User: What chemical problem does this site pose for a binder?

Expert: The target, a DUF4326 domain-containing protein from Pseudonocardiaceae, presents helices and an adjoining loop where nonpolar side chains mix with charged groups and exposed backbone. A binder must cover the greasy parts without stranding the polar ones. All structures and outcomes here are computed, so every statement about binding is a prediction rather than a measurement.

User: The target sequence is: MIGWSQDELARLELLSAGEPVSVSMRAGVHPRLISWAKSNGLFVRIDRGTKWGNPFVLGRDGDRDTVIERYQHRLACEDSLLAALGELAGKALGCWCAPRRCHGDVLAGILHAGL

The starting design, a 72-residue minibinder, is: SKKVRIYIKAIETLIKILKVQLKKPGASKKIIRFLLRILRNQIKRLKKAGGSKKTVRFFTREFKKLVKKFNQ

This is the structural model for those sequences.
Amino acid sequence: MIGWSQDELARLELLSAGEPVSVSMRAGVHPRLISWAKSNGLFVRIDRGTKWGNPFVLGRDGDRDTVIERYQHRLACEDSLLAALGELAGKALGCWCAPRRCHGDVLAGILHAGL
Amino acid sequence: SKKVRIYIKAIETLIKILKVQLKKPGASKKIIRFLLRILRNQIKRLKKAGGSKKTVRFFTREFKKLVKKFNQ
Repeated sequence: MIGWSQDELARLELLSAGEPVSVSMRAGVHPRLISWAKSNGLFVRIDRGTKWGNPFVLGRDGDRDTVIERYQHRLACEDSLLAALGELAGKALGCWCAPRRCHGDVLAGILHAGL
Repeated sequence: SKKVRIYIKAIETLIKILKVQLKKPGASKKIIRFLLRILRNQIKRLKKAGGSKKTVRFFTREFKKLVKKFNQ
């Protein structure tokens, strides 16, 4: 069975090269990519159920740019999160927002160097 | 290109994080050293990906300022 979307294949290429990438846990968005990442031990959740979550809520706490910027500042102040960044290296970062921009893009972006 | 834009965003984010960490009382030298290593690598990747000479030079100067402040 083939079923992989073009977006899933593009994200798989990044993961295969050792780059972290955000992936959506919403039903039907990245189902094959998430299954593959889990099977390869490359899946880490970054949603609000984890320490990586963005506590700033879109709409309530600002527009998308604002809540992402607030997350960046929070990350800059949190020694425990900064010390743990290595946990995300090369991983598919499970969130609820991709393909829309979110805090997952901040985390993936700063680790593109492949720690 | 997409890679250039990605690396510029990463570098800008890392510089902001490092500025906060360097101002912070009791900041961890281990964390700052780790972040500086990531920043250096992202500037190298920007250069290899075809980032403009002006942009690479600017970020290299910013990196050197941060290293100097870290070593004070």

Each trial is compared with the incumbent, the best design so far. What is the verdict on binder Ala10 to Phe?

Expert: Strongly detrimental, by prediction. Ala10, in the binder's first helix, only grazes target Gly109 and Ile110. With Phe there is no reliable bound arrangement, which suggests that the ring has too little room.

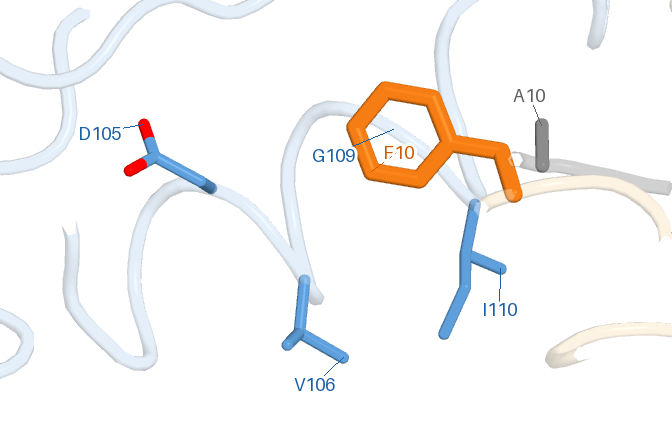
Ala10 to Phe near target Val106, Gly109 and Ile110, with the old side chain gray, the new one orange and target residues blue. Here and below, any dashes link polar atoms that lie close in one sampled model; the text goes by what most predictions agree on, which may be fewer bonds.

User: Is binding preserved with Ala10 to Gly?

Expert: It is predicted to be preserved and greatly improved, so this variant becomes the incumbent. Gly10 grazes the same target residues, so the contacts alone do not explain the gain. Together with the Phe result, it suggests a close approach where even a methyl group is in the way.

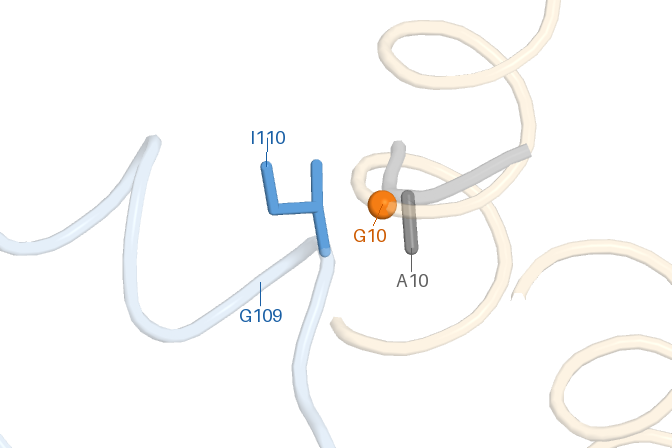
Ala10 to Gly beside target Gly109 and Ile110.

User: Should Ile6 to Leu be considered a gain-of-binding variant?

Expert: No, predicted binding is about neutral, and Ile6 stays. Either isomer packs from the first helix against target His112, so the branching seems to matter little. The salt bridge from binder Arg45 to target Glu19 disappears without an evident net cost.

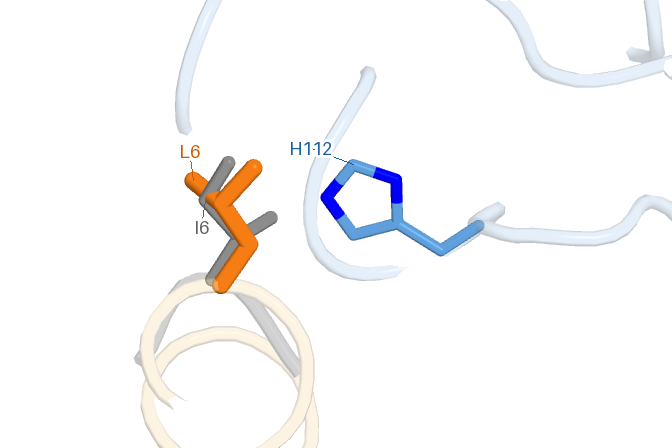
Ile6 to Leu beside target His112.

User: True or false: Lys3 to Gly with Ile31 to Gln binds less tightly than the incumbent.

Expert: True, much less tightly in the prediction. Binder position 3 has no steady contact either way. In the second helix, Ile31 packs on target Asp79, Leu82 and Ala83; Gln gives up Asp79 and adds a hydrogen bond to the Ala83 backbone. Binder Phe34 and Leu35 also lose target Leu85 and Leu82, respectively. Poorer nonpolar packing may be responsible, though Gly could also loosen the first helix.

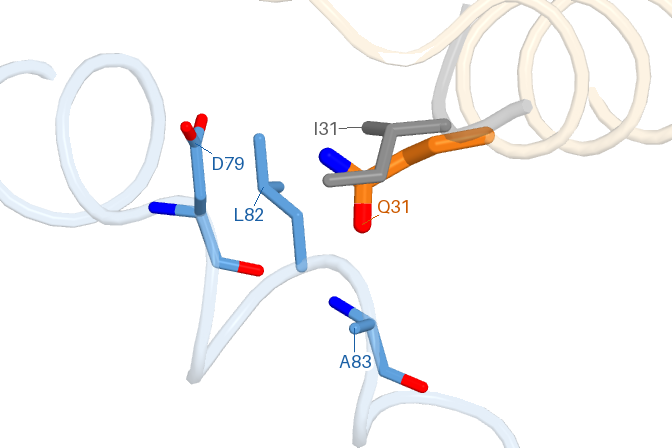
Ile31 to Gln among target Asp79, Leu82 and Ala83.

User: If Ile17 to Val went into the binder, would the complex be more or less stable?

Expert: Less stable, as modelled. Ile17 reaches from the first helix to target Ala76, Leu82 and Ile110. Val, a carbon shorter, no longer reaches Ile110, and binder Leu14 loses that contact too. The smaller side chain probably underfills this hydrophobic patch.

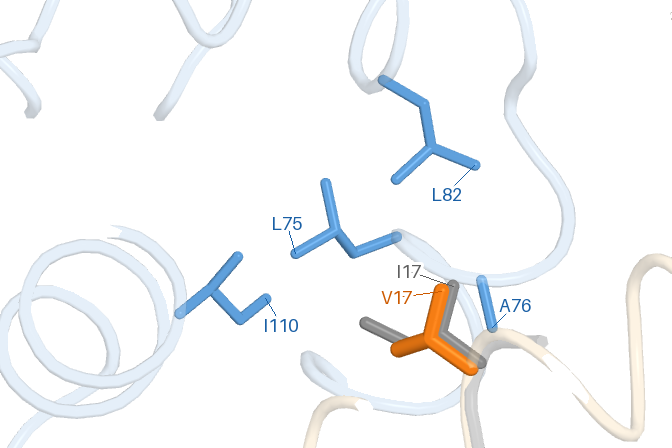
Ile17 to Val among target Leu75, Ala76, Leu82 and Ile110.

User: What is the verdict on Leu14 to Tyr?

Expert: The prediction is heavily detrimental. Tyr keeps this first-helix position's packing on target Ile110 and adds a hydrogen bond to its backbone. However, binder Tyr7 loses target His112, and binder Phe34 loses target Leu85 and Leu115. Accommodating the ring seems to cost more than the hydrogen bond returns.

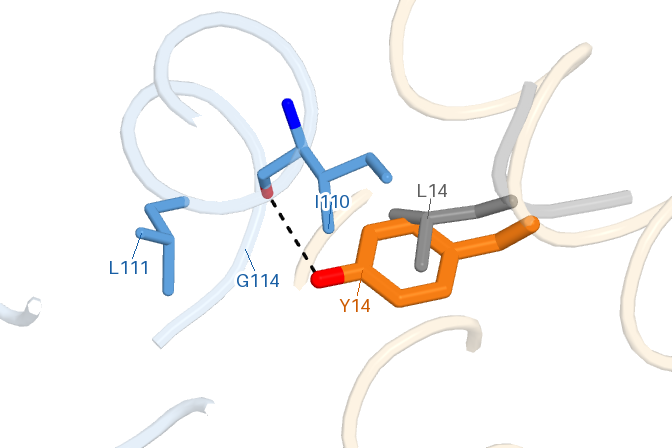
Leu14 to Tyr near target Ile110, Leu111 and Gly114.

User: Does binding survive Ile17 to Ala?

Expert: It is predicted to fall sharply. Where Ile bridges target Ala76, Leu82 and Ile110, Ala leaves the binder without a dependable placement. The loss is larger than with Val, consistent with a need for nonpolar bulk here.

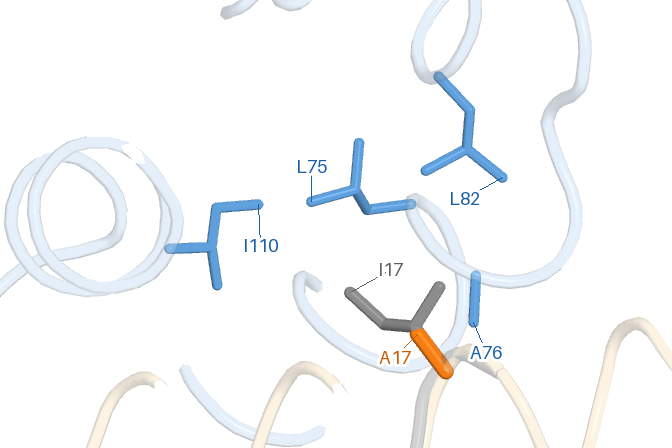
Ile17 to Ala, overlaid on the earlier design's pose, with target Ala76, Leu82 and Ile110.

User: Does Thr13 to Tyr with Ile31 to Arg count as a gain of binding?

Expert: No, it is expected to lose a great deal. Binder Thr13 lies against target Gln72 and Ile110, and Ile31 against target Asp79, Leu82 and Ala83, but the variant has no trustworthy docking. Tyr may crowd the first site, or Arg may bring charge onto a largely nonpolar one; this trial cannot separate them.

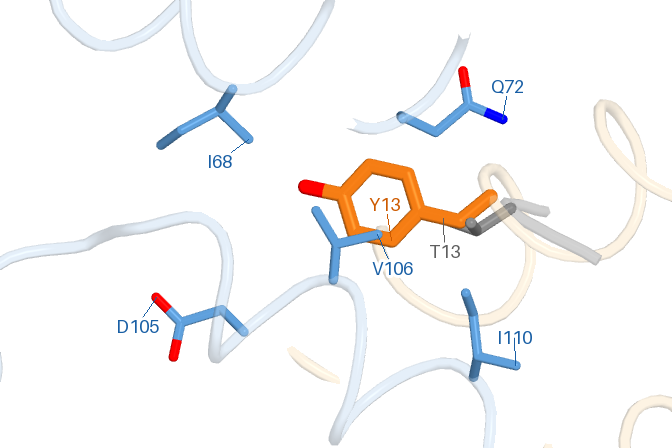
Thr13 to Tyr near target Gln72, Val106 and Ile110.

User: True or false: Val20 to Leu with Leu35 to Phe weakens binding.

Expert: True, and the predicted loss is large. Binder Val20 rests on target Ala76, and Leu35 on target Leu82. With both enlarged, no convincing complex emerges. Both substitutions remain hydrophobic, so size or shape is the likely problem, at either position or both.

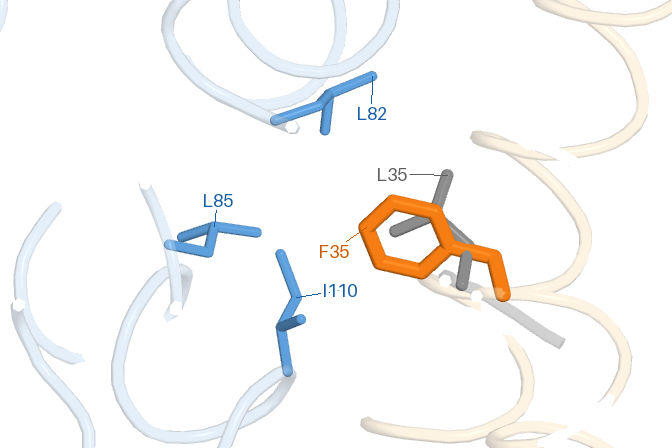
Leu35 to Phe near target Leu82, Leu85 and Ile110.

User: Would Lys16 to Phe with Gln42 to Leu make the complex more or less stable?

Expert: Far more stable, by prediction, and both substitutions enter the incumbent. On the first helix, Lys16 only brushes target Gln72, whereas Phe lies across Gln72, His73 and Ala76. On the second, Gln42 packs on target His112 and hydrogen-bonds to its backbone. Leu packs on target Ala113 instead, while binder Arg45 takes up a hydrogen bond to the His112 backbone. The pair plausibly buries more nonpolar surface while keeping that backbone satisfied, though neither substitution can be credited alone.

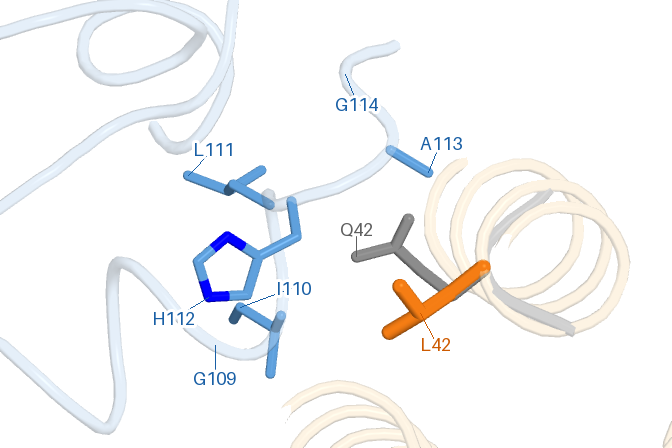
Gln42 to Leu near target His112 and Ala113.

User: What is the verdict on Lys24 to His?

Expert: Detrimental, in the model. Lys24, in the loop after the binder's first helix, forms a salt bridge with target Asp79. His is shorter and mostly uncharged, and makes no lasting contact. New packing of binder Ile38 on target Ala113 apparently cannot repay the lost charge pair.

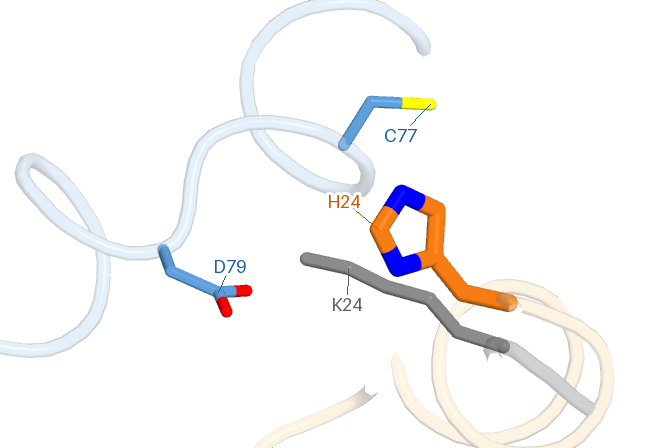
Lys24 to His near target Cys77 and Asp79.

User: Is binding preserved with Thr13 to Leu and Val20 to Lys?

Expert: No, predicted binding is greatly reduced. Leu13 still packs on target Gln72 and Ile110 but lacks the hydroxyl through which Thr hydrogen-bonds to Gln72, and binder Phe16 loses Gln72 too. Lys20 still touches target Ala76, bringing charge to a nonpolar spot. Either change could be costly, despite added packing by binder Ile38 on target Ile110 and Ala113, and by binder Asn41 on Ala113.

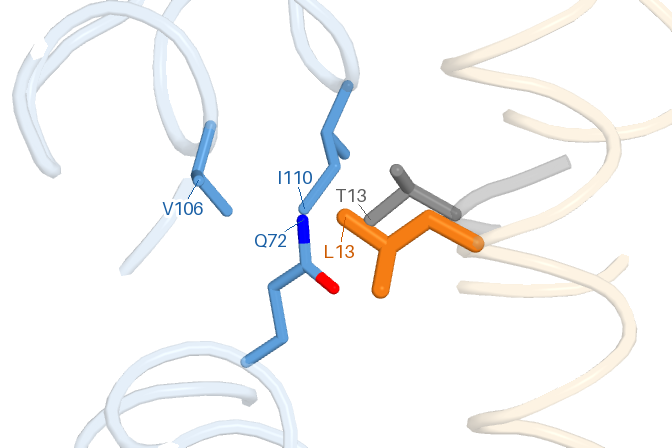
Thr13 to Leu among target Gln72, Val106 and Ile110.

User: Is Phe34 to Gly with Ile38 to Thr a gain-of-binding variant?

Expert: No, it is predicted to lose binding. On the second helix, Phe34 covers target Leu85 and Leu115, and Ile38 also meets Leu115. Gly has no steady contact, and Thr only skims target Ile110 and Ala113. Binder Leu35 loses target Leu82, although binder Arg45 gains packing on target His112. Uncovering the leucines is a likely cause, and Gly may also weaken the helix.

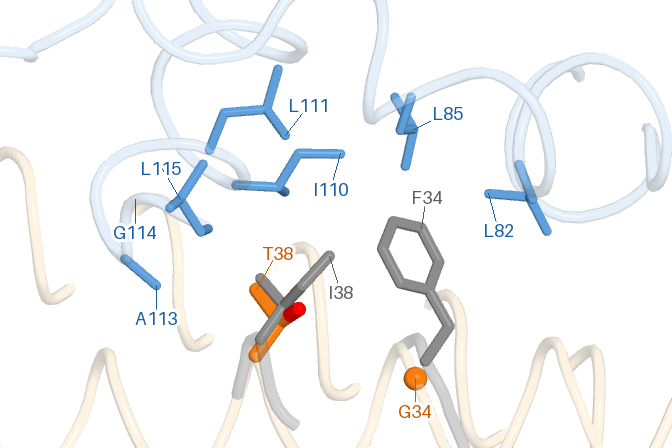
Phe34 to Gly and Ile38 to Thr near target Leu85, Ile110, Ala113 and Leu115.

User: True or false: Val20 to Lys with Leu42 to Gln binds less tightly than the incumbent.

Expert: True, far less tightly as computed. Lys20 keeps the contact with target Ala76, while Gln42 trades packing on target Ala113 for its earlier packing and backbone hydrogen bond at His112. Both variants carrying Lys20 fare badly, which casts suspicion on it, but each has another substitution, so this trial does not isolate the value of Leu42.

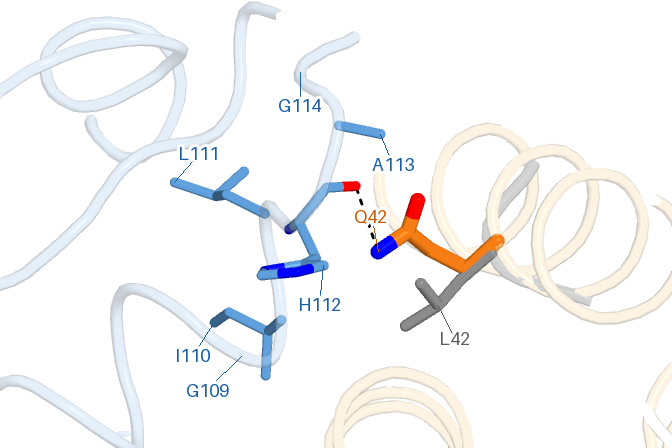
Leu42 to Gln near target His112 and Ala113.

User: With Ile31 to Phe and Phe34 to Arg, is the complex more or less stable?

Expert: Much less stable, the prediction says. Ile31 fits against target Asp79, Leu82 and Ala83, and Phe34 against target Leu85 and Leu115, whereas the variant settles into no credible position. A ring may be too bulky at 31, and Arg is probably a poor partner for leucines, but their shares are unknown.

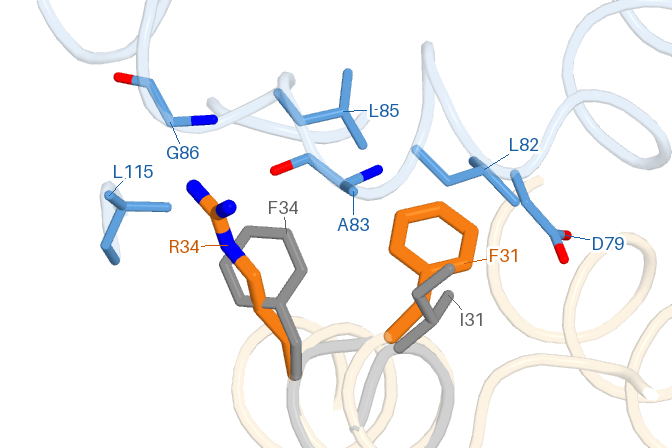
Ile31 to Phe and Phe34 to Arg, overlaid on the earlier design's pose, with target Asp79, Leu82, Ala83, Leu85 and Leu115.

User: What is the verdict on Ile17 to Leu?

Expert: Neutral, by prediction, so Ile17 stays. In this incumbent, Ile packs on target Ala76 and Leu82; Leu keeps Ala76 and exchanges Leu82 for Leu75. Alongside Val and Ala, this suggests that nonpolar volume matters more here than branching.

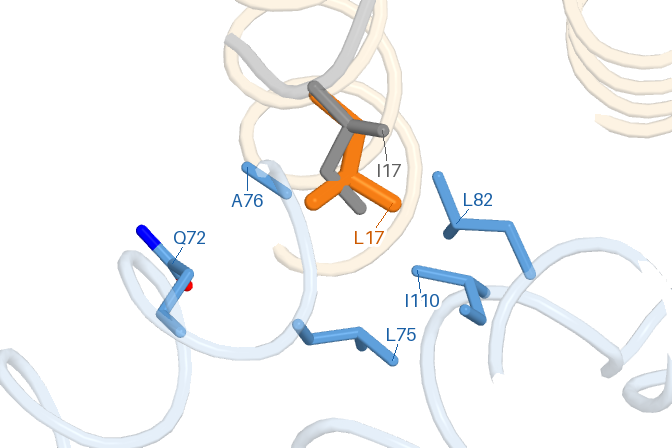
Ile17 to Leu among target Leu75, Ala76 and Leu82.

User: Which design is best overall?

Expert: The one carrying Ala10 to Gly, Lys16 to Phe and Gln42 to Leu. It is predicted to bind far better than the start, with a confidently modelled interface.

Its sequence is: SKKVRIYIKGIETLIFILKVQLKKPGASKKIIRFLLRILRNLIKRLKKAGGSKKTVRFFTREFKKLVKKFNQ

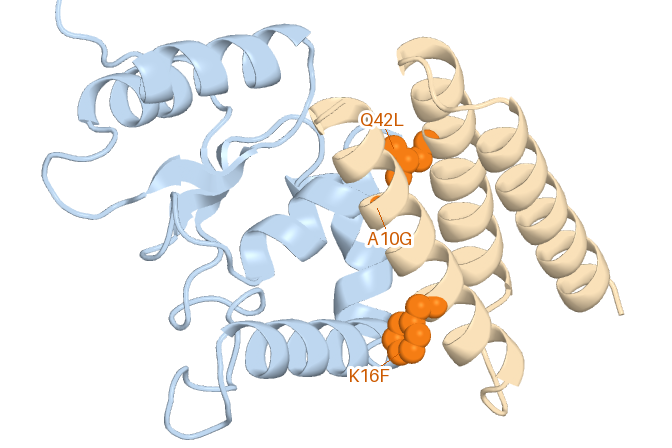
The whole final complex, with the target pale blue, the binder pale orange and side chains that differ from the start as orange spheres.

User: What does this target want from a binder?

Expert: The predictions favor a closely fitted hydrophobic face. On the binder's first helix, that means Gly10 opposite target Gly109 and Ile110, Leu14 on Ile110, and Ile or Leu at 17 against target Ala76. Position 6 accepts either isomer. Phe16 and Leu42 are favored as a pair, covering the target's Gln72 to Ala76 stretch and Ala113.

Evidence from paired substitutions supports keeping binder Thr13 for its hydrogen bond to target Gln72, Val20 on target Ala76, and nonpolar Ile31, Phe34, Leu35 and Ile38 over target Leu82, Leu85 and Leu115. At the edge, the predictions favor binder Lys24 paired with target Asp79. Binder Gln21 and Arg45 add hydrogen bonds, though neither is varied.

The predictions disfavor aromatic rings at binder positions 10 and 14, shrinking 17, and losing the charge at 24. Less certainly, they argue against charged side chains at 20, 31 and 34, and against gaining a hydrogen bond at the expense of nonpolar packing.